Substitutions in a minibinder against a Terrabacteria cytoplasmic protein

Target, a cytoplasmic protein from the Terrabacteria group, or possibly one domain of it: MDHLIRLCSDKSTDVFNILEDFLSIIGNVSTPVLLQLTAHFKHRNDKNEFRTFFPKGNVAKAIGIENTLPFISEDICLMIVKMCEDTLKNRFAELPSLGKVFLDEQLKNHLVPFSQRSASKALRTLSRGSKVDLPEGDTIRFFLWWKEGYVNGQHTGRVDIDLSVAMYDEDWQYKEHVSFTNLRSKNFKAYHSGDITSAPKGASEFIDFDIPSVLKYGARYVVMTLLSYTDQPYKDLPECFTGWMVRQYPGSGEIFEPSTVQDKVDITADTQISIPVILDLKERKLIWTDLSLTRDLTYDNTIEANQKGMILVGKALTNLVKPNLYDLFRLHIEARGELVQDIEEAESIFSLDKGITPFDIEKIISDFIADSKG

Starting minibinder, 65 residues: MDREKMIELFVYLIKKGFFQDDDGNLVIPELDEEEKKEIAKYLGISEEEMDKIYKILIDILRILL

This is the structural model for those sequences.
Amino acid sequence: MDHLIRLCSDKSTDVFNILEDFLSIIGNVSTPVLLQLTAHFKHRNDKNEFRTFFPKGNVAKAIGIENTLPFISEDICLMIVKMCEDTLKNRFAELPSLGKVFLDEQLKNHLVPFSQRSASKALRTLSRGSKVDLPEGDTIRFFLWWKEGYVNGQHTGRVDIDLSVAMYDEDWQYKEHVSFTNLRSKNFKAYHSGDITSAPKGASEFIDFDIPSVLKYGARYVVMTLLSYTDQPYKDLPECFTGWMVRQYPGSGEIFEPSTVQDKVDITADTQISIPVILDLKERKLIWTDLSLTRDLTYDNTIEANQKGMILVGKALTNLVKPNLYDLFRLHIEARGELVQDIEEAESIFSLDKGITPFDIEKIISDFIADSKG
Amino acid sequence: MDREKMIELFVYLIKKGFFQDDDGNLVIPELDEEEKKEIAKYLGISEEEMDKIYKILIDILRILL
């Protein structure tokens, strides 16, 4: 232990030996690993309190741990980044030319997908941690629908799913929550539709809040949670879906304003605690979360009981260090294309809504990440 | 320290996908006793030598990653 700590904090000679060993075997490192090493070492010394890990075999769960990584000199980090990027570009150069390419800078907000796996089913799916702009408007609505019934010949019994939000400041300090235990926030102009404790023919809940009011009273992050109070996992329900919207007519009394619905997500995870999205209201971004927490059976399944887990997930995702689509596609263009500024001149387009987009997860994995037959 | 065998272990773990979880995320390898035994046999080293080089490799990786 002591010699390893000294090695990381100390002399260039020992570091040179490690770097030479890495360079000798870098050709054996897969493209997904090289991309992640590149992102990691670009940000190695950033002040990130937590790191996110996904347990092997369960993509629906995340583990946040404290970031205790020691400092490594910027020169060493840059050398590792260059070694990884040069190796990647050499591999990509063997692929067919992209020709003239338009590359949208907004792709910096979208993360490279390494799997199609999800804790839920959505109309469209993004890589976990990707950030989407909120449309214009001041009022956010989160909504939930669920239903009791038979799944595989077994009746669910009574199912009580609670929609909740928790609001945190820039340092992830708790400010307030809205749930069945706290239906209103005057300061945040936040409103819960009321606790519905059964759904024999289906039920819905919603939470509205006012973005300017939340910001004014010192919150920045809003964590959306779905809690199975009766402890059925979501996979055992005949129907459970959630979504969010920016309301144009918040006084209308309408549950849905179809022109403002952003996403609808079917919740199918083998868990009792789902976190579909986190909002960063200061940046007006939705962070595609699609995660779950481990159920602690010693407590009732409430937002209050899950605060520690929500804070850890929130810190982990807002400090997530992963490769983004812009950087991935830039490496391909440097290796096998020519960047153009005019989209009309482009033979290939990488953008939010034309050509290859962040929603083309299968194509991105197969054409831009996967090693040749390996 | 047997640097050559530690490098061979590292290459083996890379090629066998031990640095990725099922979602393709970068992870530090965690080997159970059966995996250590199998890999030791593959590398042509004793289980004691395997435990020694594995611990050193993982300690280095925890500092880097």

The site centred on two helical stretches of the target, roughly Asp14 to Asn28 and Pro32 to Phe41, bordered by loops and the strand residue Arg51. The binder laid its first helix along target Asp21, Ile25 and Asn28. Its following loop reached target Gln36, Phe54, Arg117 and Lys322, and the end of its third helix met target His40, Phe41 and Arg44.

All structures, and every verdict on whether a mutant gained, lost or kept binding, were computed rather than measured. Each mutant was made from the running best and compared with it. Substitutions always refer to binder residues.

1. Lys15→Arg/Leu65→Tyr. Lys15, in the first helix, lay against target Asn28, while the terminal Leu65 touched target Phe41 and hydrogen-bonded to Arg51 through its backbone. The pair was predicted to be strongly deleterious. No reliable binding arrangement emerged, so the new contacts were unknown. Arginine kept the charge and tyrosine added a bulky, polar-tipped ring, but either could have been responsible.

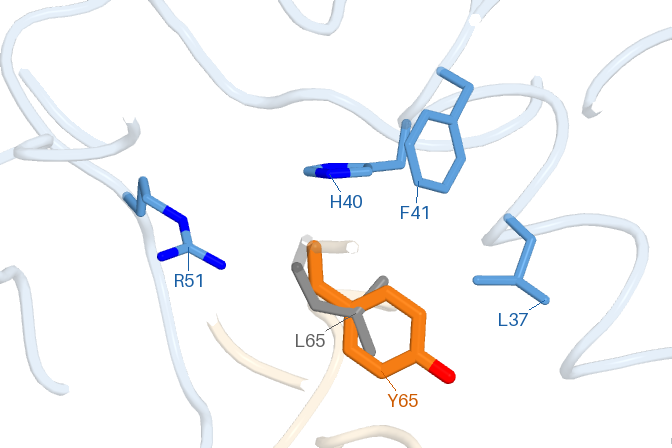
Leu65→Tyr laid onto the earlier pose near target Leu37, His40, Phe41 and Arg51, with the old side chain gray, the new one orange and target residues blue. Each close-up shows one of several predicted models, with close polar atoms joined by dashes; the text goes by what most predictions agree on, which may be fewer bonds.

2. Arg62→Gln/Leu64→Val. Both sat late in the third helix, where Arg62 only grazed target Leu69. Leu64 rested against target Phe41 and made backbone hydrogen bonds to His40 and Arg44. This mutant was predicted to be highly deleterious, and its placement was uncertain. Valine is shorter than leucine and less suited to helices, so it may have unsettled that backbone, although the lost arginine could also have mattered.

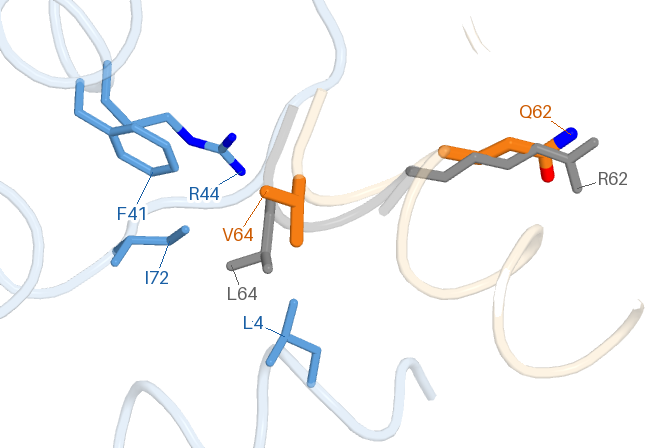
Leu64→Val and Arg62→Gln with target Leu4, Phe41, Arg44 and Ile72.

3. Lys15→Phe/Leu65→Ala. The side chains meeting target Asn28 and Phe41 became an aromatic ring and a methyl group, respectively. A severely deleterious effect was predicted, with no dependable model of the complex. Alanine would cover little of target Phe41, and phenylalanine would put a nonpolar ring beside a polar amide. As in mutant 1, the two positions could not be separated.

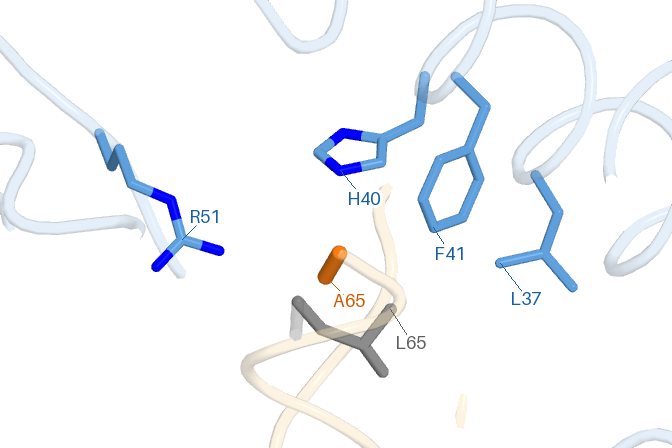
Leu65→Ala with target Leu37, His40, Phe41 and Arg51.

4. Lys15→Pro/Leu26→Gly. Lys15 bordered target Asn28, and the loop residue Leu26 lay against target Val33 and Gln36, with a backbone hydrogen bond to the latter. The combination was predicted to be strongly deleterious. The binder could not be placed with confidence. Proline may have distorted the helix, while glycine would remove a hydrophobic side chain and loosen the loop.

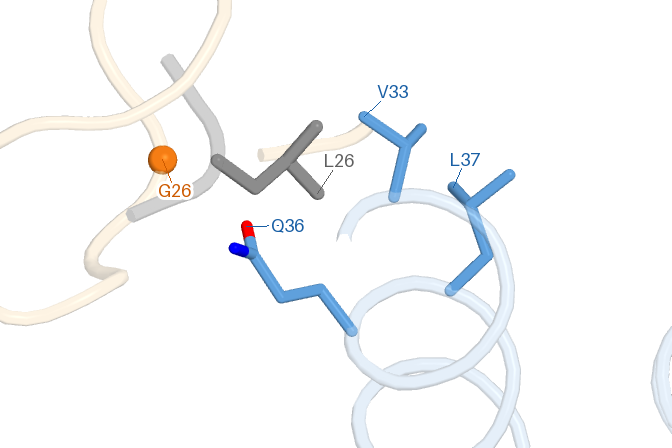
Leu26→Gly with target Val33, Gln36 and Leu37.

5. Phe10→Leu/Asn25→Asp. Phe10, in the first helix, touched target Ile25. Asn25, in the loop, lay against target Phe54 and hydrogen-bonded to Lys322. This pair was predicted to be beneficial and became the running best. Leu10 still reached target Ile25, and Asp25 kept the Phe54 contact while forming a salt bridge with Lys322. Adding a complementary charge without changing shape was a plausible source of the gain, though Leu10 may have contributed.

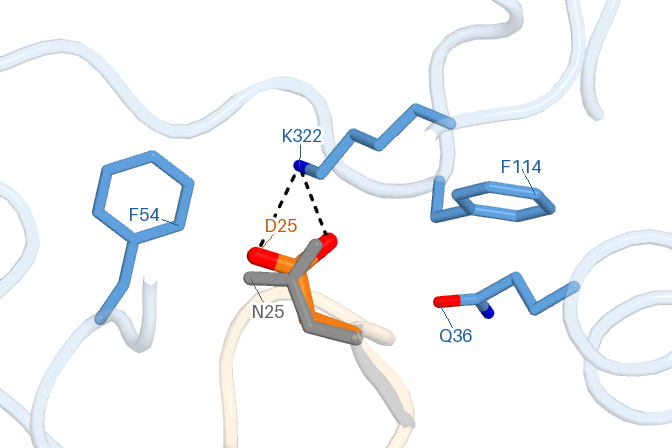
Asn25→Asp with target Gln36, Phe54, Phe114 and Lys322.

6. Gln20→Trp/Arg62→Phe. Gln20, in the loop, touched target Val33, and Arg62 sat at the margin near target Leu69. The prediction was strongly deleterious. Trp20 spread across target Val33, Gln36 and Leu37, while Phe62 only brushed Arg51, Phe53 and Leu69. The binder shifted, gaining loop contacts but losing those of Leu10 and Ile14 with target Ile25 and Asn28. The larger rings may have been accommodated at the first helix's expense.

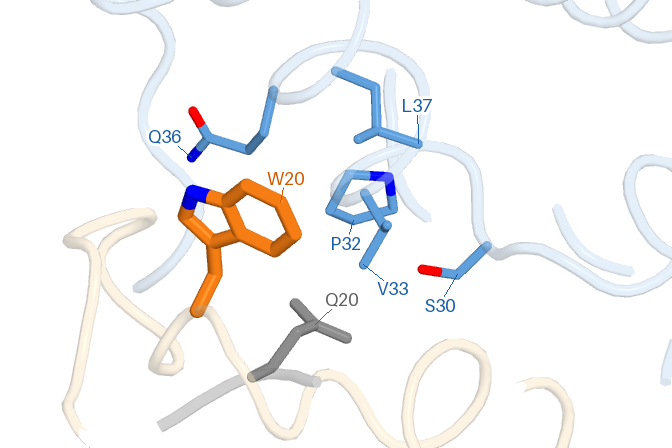
Gln20→Trp with target Ser30, Pro32, Val33, Gln36 and Leu37.

7. Ile7→Phe/Ile63→Tyr. Ile7, in the first helix, lay against target Asp21. Ile63, in the third, touched target Leu4, Cys8 and Pro70 and made a backbone hydrogen bond to Arg44. The substitutions were predicted to be beneficial and were carried forward with Leu10 and Asp25. Phe7 reached target Ile25 as well as Asp21, and Tyr63 lay against Val15, Pro70 and Ile72, keeping the backbone bond. Binder Arg3 gained bonds to target Asn17 and Glu20, and Met6 met Ile18, although Leu10 left Ile25 and Ile14 left Asn28. The rings probably covered hydrophobic surface better, but neither was tested alone.

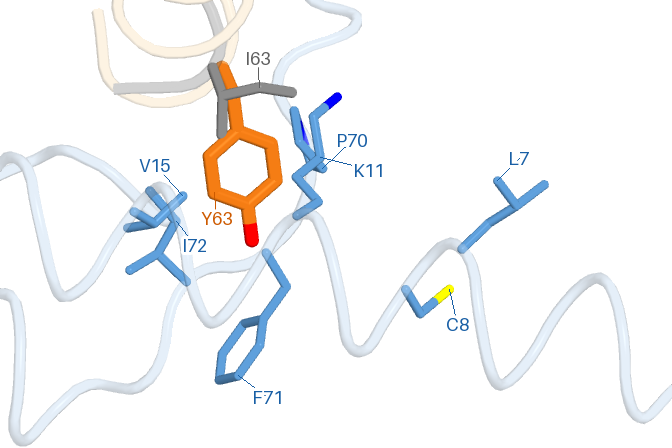
Ile63→Tyr with target Val15, Pro70, Phe71 and Ile72.

8. Asp22→Leu/Asp25→Ala. These loop aspartates formed salt bridges with target Arg117 and Lys322, respectively, and Asp25 also touched Phe54. Replacing them was predicted to be highly deleterious. Leu22 lay against target Arg117 and made a backbone hydrogen bond to Ser115, but Ala25 merely skimmed Gln36, and binder Leu26 lost its backbone bond to that residue. The likely cause was the removal of negative charge facing a basic part of the target.

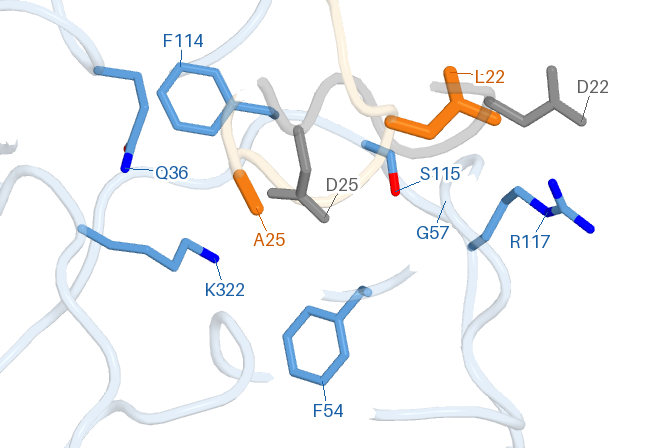
Asp22→Leu and Asp25→Ala with target Phe54, Ser115, Arg117 and Lys322.

9. Met6→Tyr/Ile56→Arg. Met6, in the first helix, touched target Ile18, while Ile56, in the third, scarcely reached target Asp14. The mutant was predicted to be neutral and was not retained. Tyr6 kept the Ile18 contact, and Arg56 formed a salt bridge with Asp14. A peripheral ion pair may have offered little over contact with water, or been offset as binder Lys15 and Asp23 lost contact with target Asn28 and Arg117.

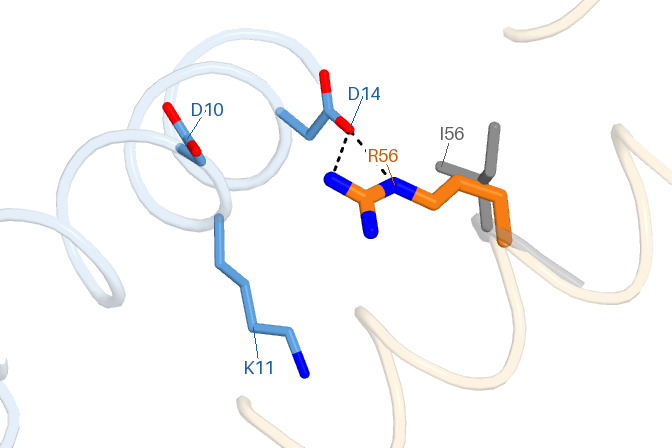
Ile56→Arg with target Asp10, Lys11 and Asp14.

10. Arg3→Trp/Val27→Trp. Arg3, near the start of the first helix, hydrogen-bonded to target Asn17 and formed salt bridges with Glu20 and Asp21. The loop residue Val27 had only marginal contact with target Phe54. Together these were predicted to be severely deleterious, and no trustworthy pose was found. Tryptophan could not replace arginine's charge at the acidic patch, the most evident explanation, though bulk at position 27 may have added to it.

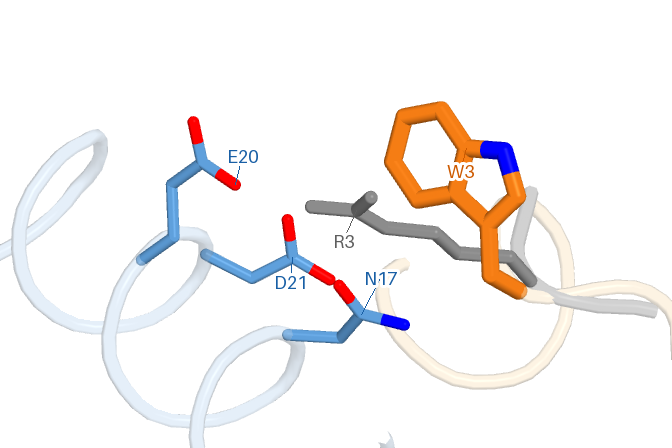
Arg3→Trp laid onto the earlier pose with target Asn17, Glu20 and Asp21.

11. Gly24→Asp/Leu31→Asn. Both were loop residues: Gly24 made a backbone hydrogen bond to target Gln36, and Leu31 had no consistent target partner. The predicted effect was strongly deleterious, leaving the binding arrangement unresolved. Glycine permits backbone angles that other residues adopt less easily, which this loop may have needed. Alternatively, Leu31 may have supported the binder's own fold.

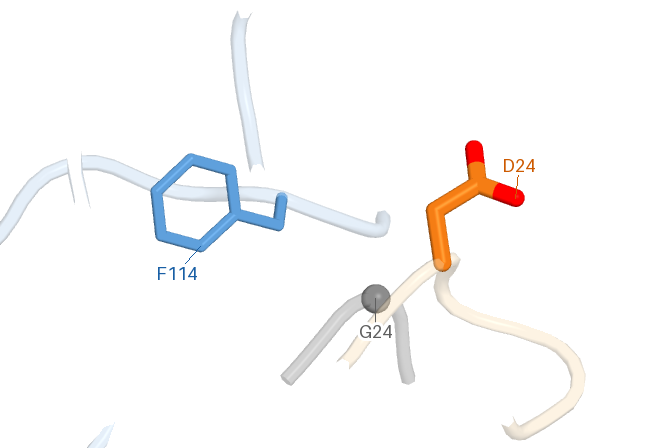
Gly24→Asp laid onto the earlier pose beside target Phe114.

12. Val27→Asp/Tyr63→Trp. Val27 grazed target Phe54, while Tyr63 lay against target Val15, Pro70 and Ile72 and bonded to Arg44 through its backbone. This mutant was predicted to be highly deleterious. Trp63 kept all those partners, and Asp27 only brushed target Lys56. The contacts did not explain so large a drop, particularly as the Lys15 and Asp23 contacts lost here had also disappeared in the neutral mutant 9.

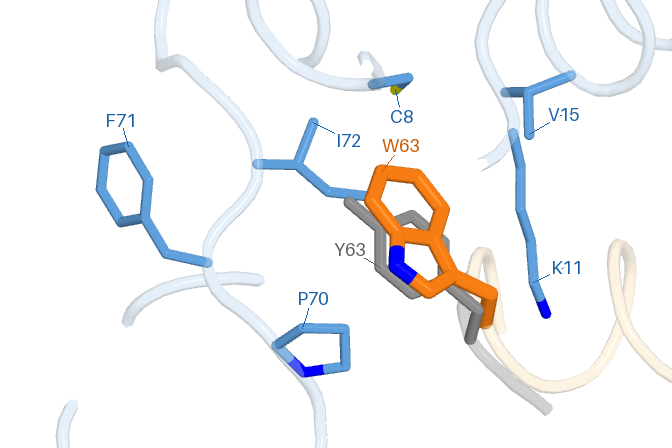
Tyr63→Trp with target Val15, Pro70, Phe71 and Ile72.

13. Leu10→Ile/Leu26→Ile. Leu10 now had only slight contact with target Ile18, Asp21 and Phe22. Leu26 lay against target Gln36 and Leu37, with its backbone bonded to Gln36. Both changes were conservative, and the pair was predicted to be strongly deleterious. Ile10 touched target Ile18, and Ile26 kept the old contacts and added Val33. However, binder Met6 left target Ile18, and Asp22 lost its salt bridge to Arg117. Branching closer to the backbone may have displaced these neighbours.

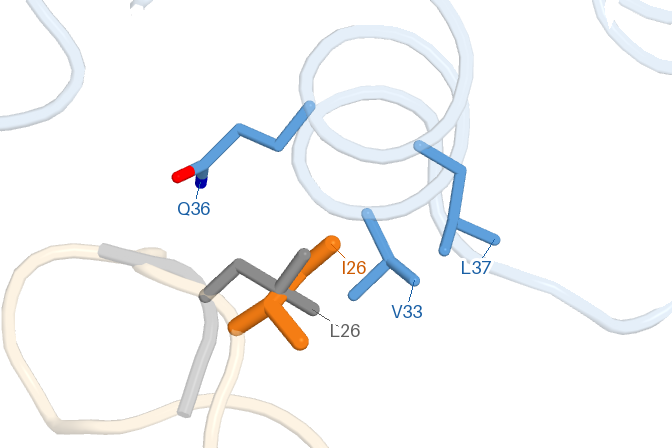
Leu26→Ile with target Val33, Gln36 and Leu37.

14. Leu31→Thr/Leu65→Tyr. Leu31 had no steady role at the interface, whereas Leu65 touched target His40 and Phe41 and kept its backbone bond to Arg51. The outcome was predicted to be severely deleterious, without a credible pose. Tyr65 had now fared badly alongside different substitutions, suggesting a poor fit at the terminus. Yet both mutants that made Leu31 polar also lacked a reliable pose, so the cause remained open.

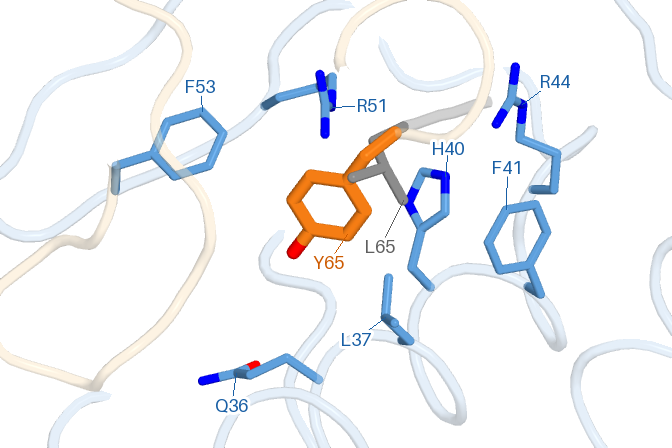
Leu65→Tyr with target Leu37, His40, Phe41, Arg44 and Arg51.

15. Ile14→Arg/Glu30→Gln. Ile14, in the first helix, covered target Ile25 and Val29, and the loop residue Glu30 made a backbone hydrogen bond to target Lys56. A strongly deleterious result was predicted. Arg14 touched target Asn28 and Val29 and hydrogen-bonded to the Asn28 backbone, but left Ile25. Gln30 made no lasting contact, and binder Asp22 lost its bridge to target Arg117. Placing charge on hydrophobic surface and removing it near a lysine may both have been costly.

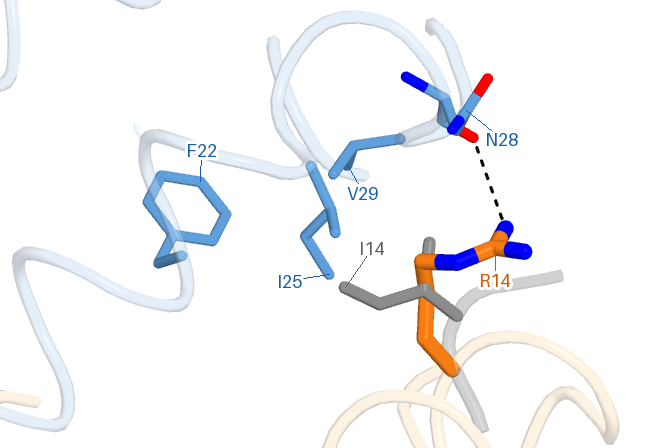
Ile14→Arg with target Phe22, Ile25, Asn28 and Val29.

16. Phe19→Ile/Val27→Ile. These loop residues only skimmed target Val33 and Phe54, respectively. The mutant was predicted to be highly deleterious. Ile19 had no regular target contact, and Ile27 just reached target Lys56. Elsewhere, binder Gln20 traded its hydrogen bond to target Ser30 for one to the Pro32 backbone, and Ile14 left target Ile25. The original side chains may have mattered mainly by shaping the loop.

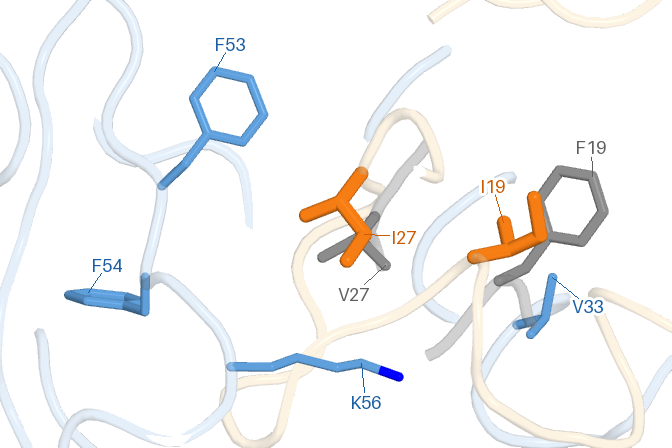
Val27→Ile and Phe19→Ile with target Val33, Phe53, Phe54 and Lys56.

17. Phe19→Glu/Asp25→Glu. Phe19 lay at the edge of target Val33, while Asp25 touched target Phe54 and paired with Lys322. These substitutions were predicted to be strongly deleterious. The binder shifted: Glu25 formed a salt bridge with target Arg51 instead, touched Phe53 and made a backbone hydrogen bond with Thr52. Glu19 only grazed target Lys56, and binder Gln20 lost target Ser30 and Val33. The longer acid may have fitted the original position poorly, or losing Phe19 may have reshaped the loop.

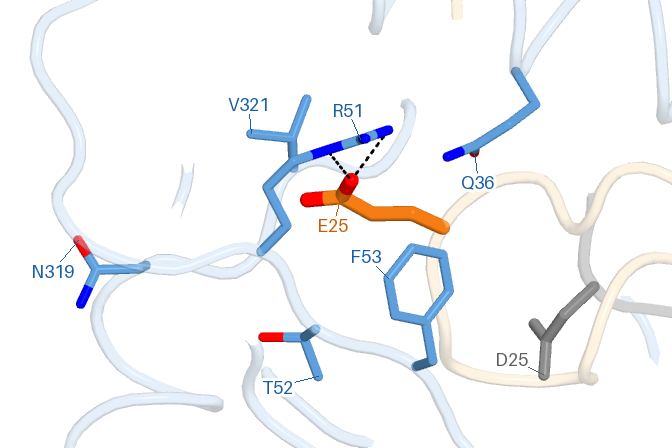
Asp25→Glu, with the old binder laid onto the new pose, near target Gln36, Arg51, Thr52 and Phe53.

The overall best was mutant 7, carrying Ile7→Phe/Phe10→Leu/Asn25→Asp/Ile63→Tyr. It was predicted to be far better than the starting design, with a confidently modelled interface.

Final sequence: MDREKMFELLVYLIKKGFFQDDDGDLVIPELDEEEKKEIAKYLGISEEEMDKIYKILIDILRYLL

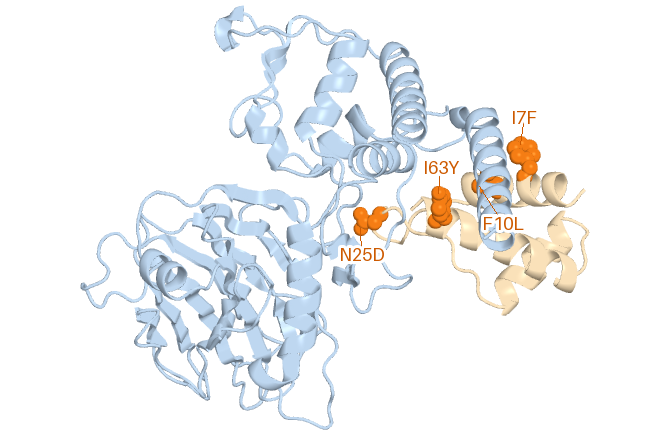
The final complex, with the target pale blue, the binder pale orange and side chains that differ from the start as orange spheres.

Because substitutions came in pairs, preferences at single positions remained inferences. In the binder's first helix, the predictions favored a positive Arg3 facing target Glu20 and Asp21, followed by hydrophobic Met6, Phe7, Val11 and Ile14 along target Ile18, Ile25 and Val29. In the loop, they favored short acids, with Asp22 and Asp23 near target Arg117 and Lys61, and Asp25 at Lys322. Gln20 supplied a hydrogen bond to target Ser30, and Gly24 and Leu26 presented their backbones to Gln36. In the third helix and terminus, the favored arrangement put Leu57 and Ile60 against target Ile18, and Tyr63 against Val15, Pro70 and Ile72. Leu64 and Leu65 completed it, with backbone bonds to target His40, Arg44 and Arg51.

The predictions argued against removing the complementary charges, putting charge on the hydrophobic face, adding bulk at position 20, or altering the terminal leucines. They also advised caution at binder Lys15, and at Phe19, Val27, Leu31 and Arg62, which had little target contact yet were changed only in strongly deleterious mutants.